Binding a V-ATPase subunit E with a minibinder

The target is V-ATPase subunit E from Caloramator, possibly a single domain of it: MVTIEEKIRLFTELVYQKIEKENKEEIERFNERFKNLIEEKKREFEEEFNRVRDERIKKANEEAQRIVSKAKYEEKRILLKKRDEVFNKFFEDLKIKLEEYTKSNQYKDWLLDSLKKALENKNFKLILTNKDFELLKPYLNGFKVEFDDSLIGGFILEDENRIRIDHSLKALMEDKKEKIGQILFSNL

The starting binder has 65 residues: MSKDEEIRLYQNEVMFKIVSEPLPDFIKELKKMLKESGKGNKEAKEKLEKKGKKMFEELKKLFSE

Predicted starting complex, target first:
Amino acid sequence: MVTIEEKIRLFTELVYQKIEKENKEEIERFNERFKNLIEEKKREFEEEFNRVRDERIKKANEEAQRIVSKAKYEEKRILLKKRDEVFNKFFEDLKIKLEEYTKSNQYKDWLLDSLKKALENKNFKLILTNKDFELLKPYLNGFKVEFDDSLIGGFILEDENRIRIDHSLKALMEDKKEKIGQILFSNL
Amino acid sequence: MSKDEEIRLYQNEVMFKIVSEPLPDFIKELKKMLKESGKGNKEAKEKLEKKGKKMFEELKKLFSE
């Protein structure tokens, strides 16, 4: 037979066991939740760290690429400048040699022969150097004459419609200029 | 043959003769440029000199036809 005092003690033990079980379950839920929160924060930090690191690496690579590109551009600019200097020296020497040649009797004979062939039509204006005009003055009677000392030698014919036939040594140099540049620099 | 073609042929003959002669300032600048690229290597210098001779032959050919 169970006494009232034994019933009270059993009830007290059941209440105590219920409270103890509930406390354990609450602590377990807190620990699980806390663990998950830590894992989430850890992952967020790692993602942010990787993002910052990747951005800094990207910026460093871009700066390195800009430095290399600038150096390559400057090297090419210097090379092209040196090529222009050599090209200009070729034409300076060529011009000097042509100017010396225009003082020869062979040039005078060629100029007279070429003018005779070209001036079958008297409507042309003749453009030549002042020096060549003085050289050929007796043979140029009745022609309109204009001076251009930049021609080096030879002559230009201009008709009444201002259409020109250019037989100057200047034009010959300009006409060959692109091919000469290719020859001088294709193998360098 | 047209008159223009005769004049052009004569001009090419003059240019061929002139290019066949030494061009002193051009040769000086070309040697300077080749020296800077060669770094004093004897084998590289000989290779560049051979290229220089080929270049002059091509210039003569340009004005021969």

The site is mostly helical. Nonpolar target residues, including F90, L94, L98, W110, L172, I180 and I183, lie among charged ones such as K97, D113, K117 and K176. The binder meets them with two helices. Every residue numbered above 65 here belongs to the target.

All structures and binding changes are computed, and none is measured. Each variant is made from, and compared with, the best design so far, called the incumbent.

True or false: with Y10→E, in helix 1, the binder is no longer predicted to bind as well as the incumbent.

Result: False; it is predicted to bind better, and the substitution is kept. Y10 packs against target W110. Glutamate retains that packing, hydrogen-bonds to W110 and forms a salt bridge with K117. These gains probably outweigh a like charge near D113 and the loss of binder K3's hydrogen bond to the K117 backbone.

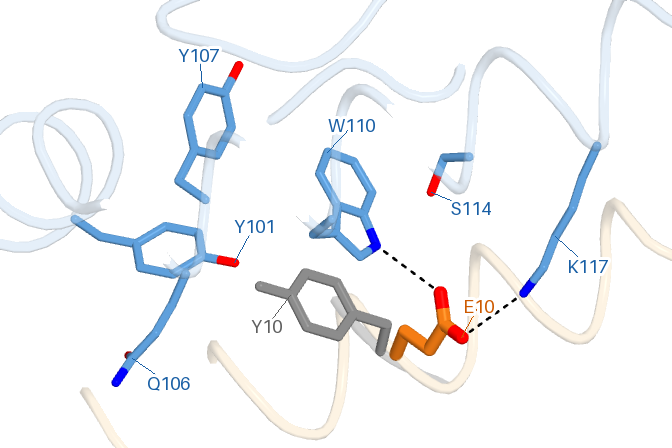
Y10→E near target W110 and K117, with the old side chain gray, the new one orange and target residues blue. Here and below, any dashes link polar atoms that lie close in one sampled model; some don't hold up in repeat predictions, and the text doesn't count them.

Do E6→R, E10→D and L23→E in helix 1, with M55→Q in helix 2, leave predicted affinity intact?

Result: No, it drops sharply, and the incumbent stays. The variant cannot be placed reliably on the target. Arginine reverses a charge that pairs with target K117, and aspartate shortens another. Polar side chains also replace L23, which lies against F90, and M55, which lies against L184 and L188. Any of these could contribute.

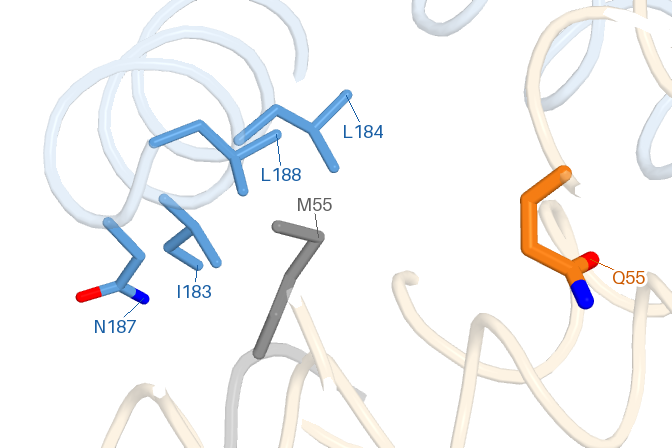
M55→Q beside target I183, L184, N187 and L188.

Would the V14→I variant, changed in helix 1, be expected to outcompete the incumbent?

Result: Plausibly not; they look evenly matched, so valine stays. Both side chains rest on target Y101. Binder M55 gains contact with I183, but isoleucine's extra carbon finds no new partner.

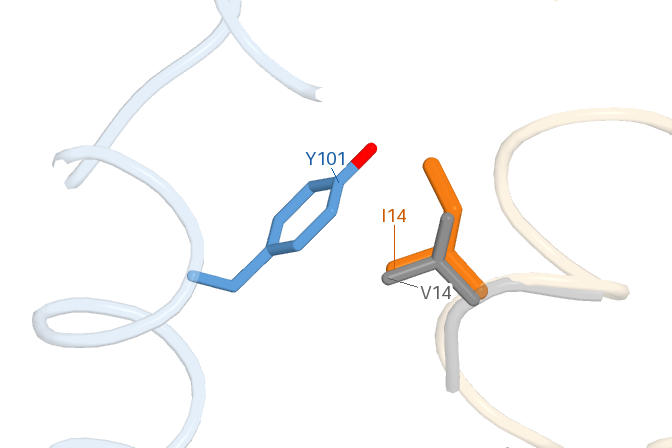
V14→I beside target Y101.

Say whether F63→Q, near the end of helix 2, hurts or helps predicted binding.

Result: It hurts greatly and is discarded. F63 sits against target K176 and I180, whereas the glutamine variant has no dependable docked arrangement. A large nonpolar ring probably covers I180 and the hydrocarbon stem of K176 in a way a polar amide cannot.

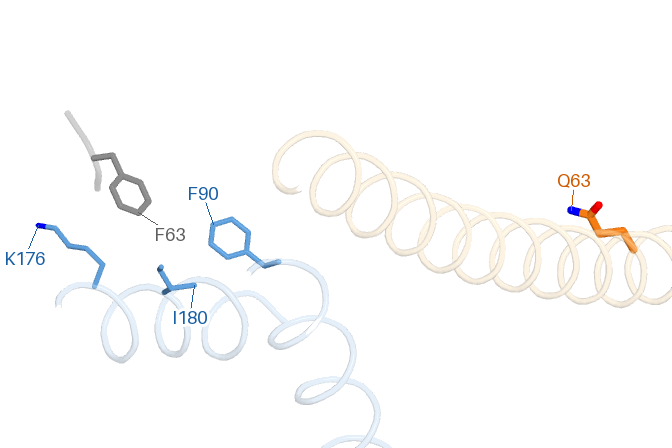
F63→Q near target F90, K176 and I180.

True or false: E10→K leaves the binder with weaker predicted binding than the incumbent.

Result: True, and glutamate stays. Where E10 engages target W110 and K117, the lysine variant yields no trustworthy pose. Lysine might suit nearby D113, but it would repel K117, which suggests that K117 is the more important charge to complement.

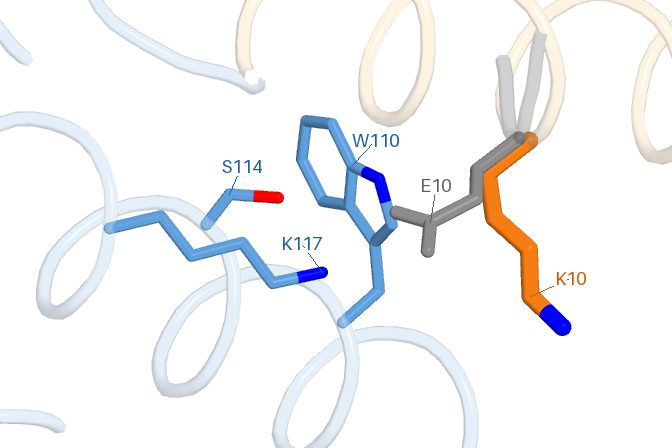
E10→K near target W110, S114 and K117.

Does modelled affinity survive L23→N and M33→W in helix 1, with L59→V and L62→Q in helix 2?

Result: No, it falls steeply, and the variant is dropped. Its position on the target is uncertain. In the incumbent, L23 and L59 both touch target F90, while L59 and L62 cover I180 and I183. Smaller or polar replacements could weaken that cover, and tryptophan could crowd the space M33 occupies by V86 and L188. The effects cannot be separated.

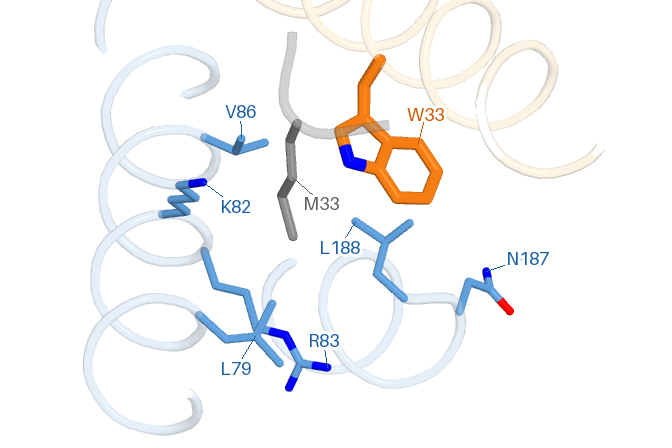
M33→W near target K82, R83, V86 and L188.

Would the L9→A variant, changed in helix 1, be predicted to beat the incumbent for the target?

Result: Yes, plausibly by a wide margin, and it becomes the incumbent. Neither side chain makes lasting contact with the target. Elsewhere, binder D4 gains target I165, I18 gains Y101 and V19 gains L94, while E10 loses W110 and M15 loses L94. Alanine favors helices and may help this one settle, but the contacts do not explain so large a gain.

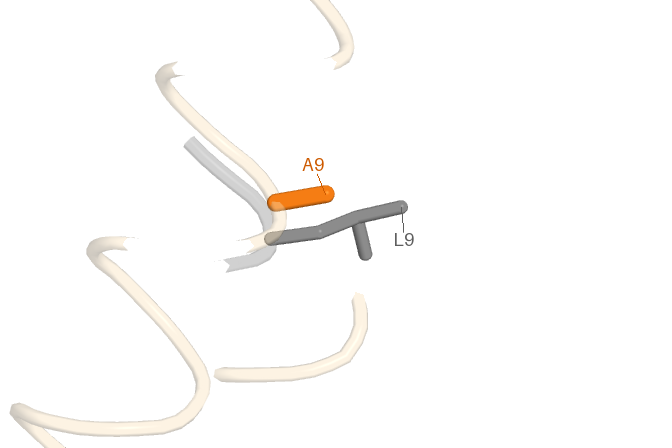
L9→A, with no target residue close enough to be drawn.

Say whether E29→M, in helix 1, helps or hurts modelled binding.

Result: Neither, so glutamate stays. E29 touches target V86 and forms a salt bridge with K89. Methionine packs against both, while binder L59 loses contact with I180. Nonpolar contact seems able to stand in for the charge pair here.

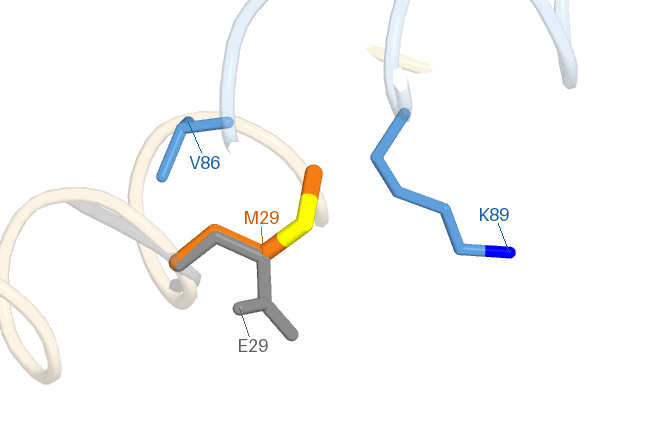
E29→M beside target V86 and K89.

True or false: with E36→L in helix 1, and L48→I, E58→R and L59→H in helix 2, predicted binding falls short of the incumbent's.

Result: True, far short, and none is kept. No convincing complex emerges. Leucine cannot make E36's salt bridge with target K82, and L48 only grazes L188. E58 rests on I183, and L59 on both I180 and I183, a greasy surface that polar histidine may suit poorly. No single cause is established.

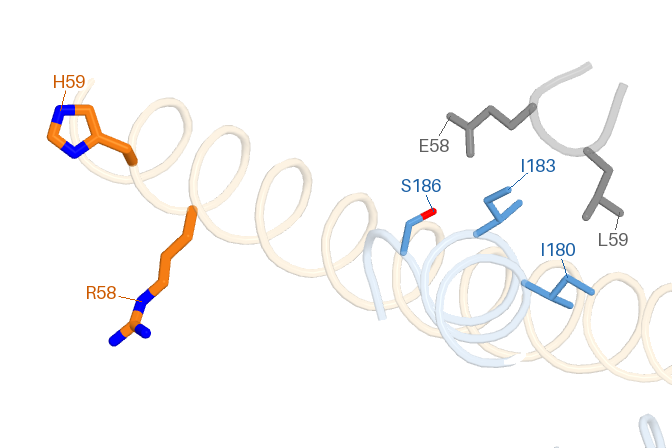
L59→H and E58→R near target I180, I183 and S186.

Is predicted affinity preserved by I7→E, A9→D and E10→F in helix 1, with L62→I in helix 2?

Result: No, it drops, and the incumbent stands. I7 packs against target S114, K117 and H167, whereas E7 only hydrogen-bonds to S114. F10 touches W110 but gives up the K117 salt bridge, and D9 stays clear of the target. I62 keeps leucine's partners and adds a backbone hydrogen bond to K176. Binder K3 and D4 also lose their links to E120, I165 and H167, so a looser start to helix 1 is a plausible cause.

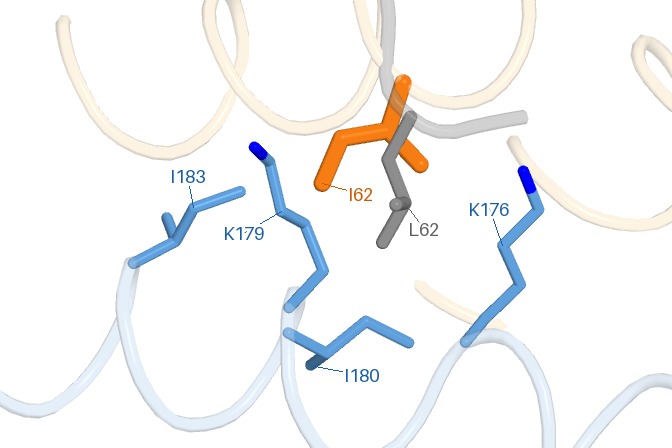
L62→I beside target K176, K179, I180 and I183.

Would a variant with V14→Y and E36→R in helix 1, and K51→L and M55→L in helix 2, be expected to outcompete the incumbent?

Result: No, plausibly it would lose heavily, and it is set aside. Y14 still meets target Y101. L51 packs against N187 and L188, where lysine only brushes N187, and L55 adds N187 to methionine's I183 and L184. However, R36 loses the salt bridge to K82, and binder E29 loses its bridge to K89. Those losses may matter, though they do not clearly account for the size of the drop.

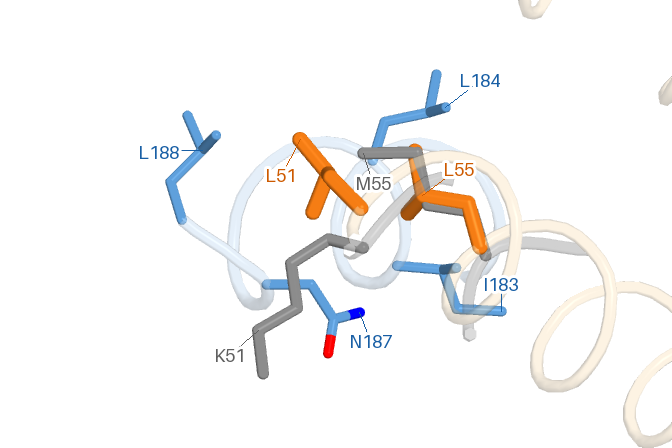
K51→L and M55→L near target I183, L184, N187 and L188.

Say whether P22→A, in helix 1, hurts or helps computed binding.

Result: It helps and is carried forward. Both residues contact target F90 and K97. Binder E10 regains its packing and hydrogen bond with W110, though E21 loses its salt bridge to K97 and D25 approaches the like-charged D93. Alanine supplies the backbone NH that proline lacks, so the benefit may come from a more regular helix.

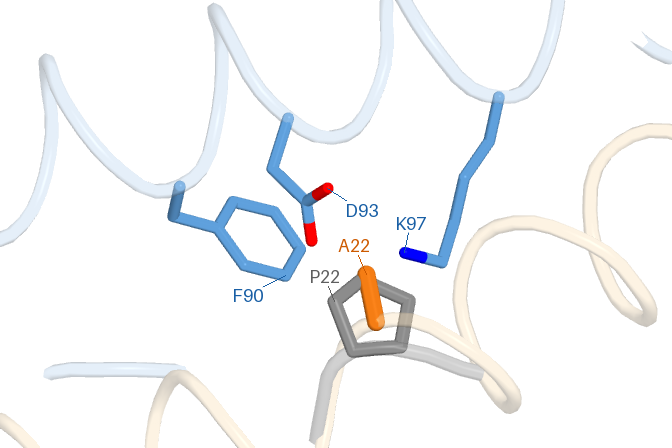
P22→A near target F90, D93 and K97.

True or false: E29→T and L30→A in helix 1, K39→M in the loop and L62→F in helix 2 together weaken predicted binding.

Result: False; it is predicted to bind about as well, and the incumbent remains. T29 keeps target V86 but loses the K89 salt bridge, A30 still reaches L188, and M39 gives up a marginal touch on L79. F62 covers K176, K179 and I183 as leucine does. These positions seem tolerant, although gains and losses could be cancelling.

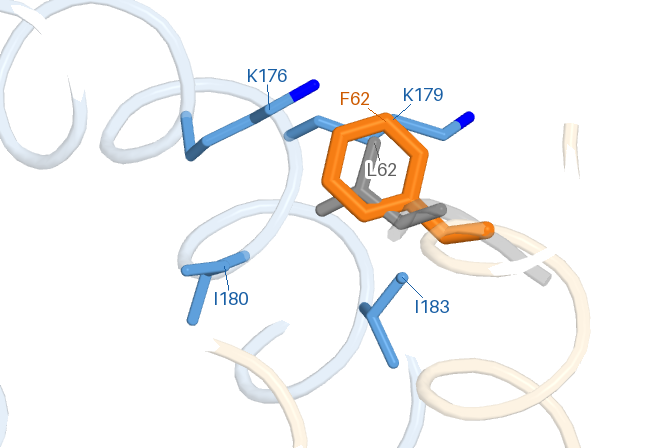
L62→F beside target K176, K179, I180 and I183.

Do Q11→M, N12→Q, V14→I and P24→A, all in helix 1, leave modelled affinity unchanged?

Result: No, it increases, and all are adopted. M11 gives up glutamine's hydrogen bond to the target H167 backbone, but extends its packing beyond W110 and H167 to S168 and L169. Q12 settles against L172, which asparagine only skims, and I14 reaches W110 as well as Y101. Position 24 remains off the interface. Fuller packing is a plausible explanation, but no one substitution can take the credit, and V14→I alone made little difference earlier.

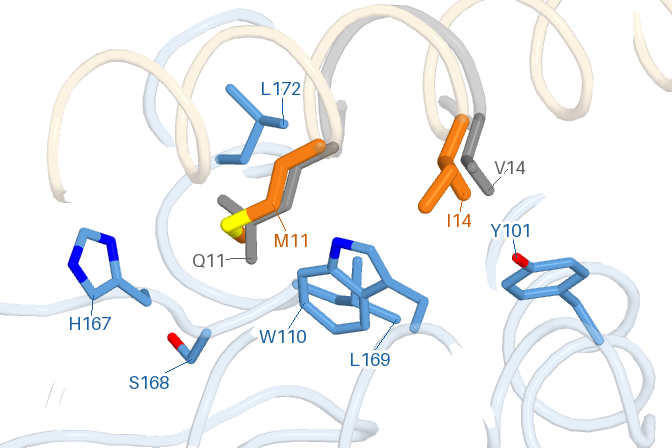
Q11→M and V14→I near target Y101, W110, H167 and L169.

Would the K61→E variant, changed in helix 2, be predicted to outcompete the incumbent?

Result: Plausibly not; the two look level, and lysine stays. Neither side chain holds onto the target. Binder E65 gains a salt bridge with target K176 and I18 loses contact with L94, with little net effect.

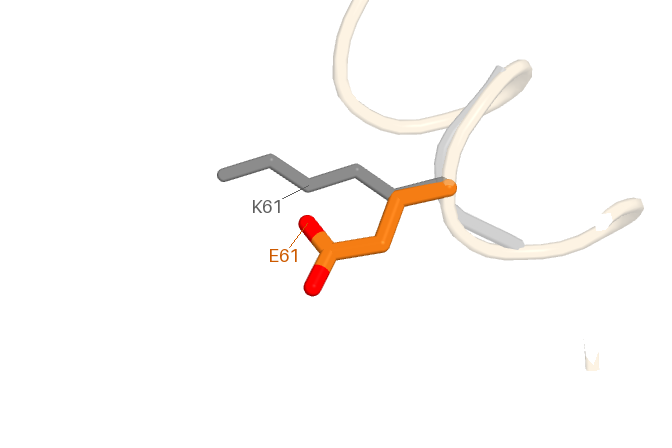
K61→E, with no target residue near enough to be shown.

The best design overall carries L9→A, Y10→E, Q11→M, N12→Q, V14→I, P22→A and P24→A. It is predicted to bind far better than the start, with a confidently modelled interface: MSKDEEIRAEMQEIMFKIVSEALADFIKELKKMLKESGKGNKEAKEKLEKKGKKMFEELKKLFSE

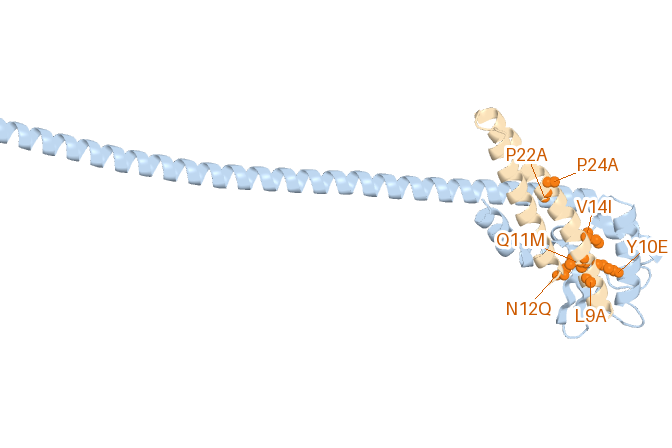
The final complex, with the target pale blue, the binder pale orange and side chains that differ from the start as orange spheres.

The predictions favor a nonpolar face along both binder helices. In helix 1, I7, M11, I14, M15, I18 and F26 cover a target surface running from H167 and W110 through L98 and L94 to F90. In helix 2, M55, L59, L62 and F63 share the patch around I180, I183 and L184, with the clearest evidence for a large nonpolar side chain at 63. At the edge, the predictions favor glutamate at binder position 10, which joins E6 in pairing with target K117. They also favor alanine over leucine at 9 and over proline at 22, perhaps for the helix's sake, while positions 29 and 61 look forgiving.

They argue against lysine at 10 and glutamine at 63. Polar replacements at binder positions 7, 23, 55, 59 and 62 also look risky, though these appear only in combination with other substitutions.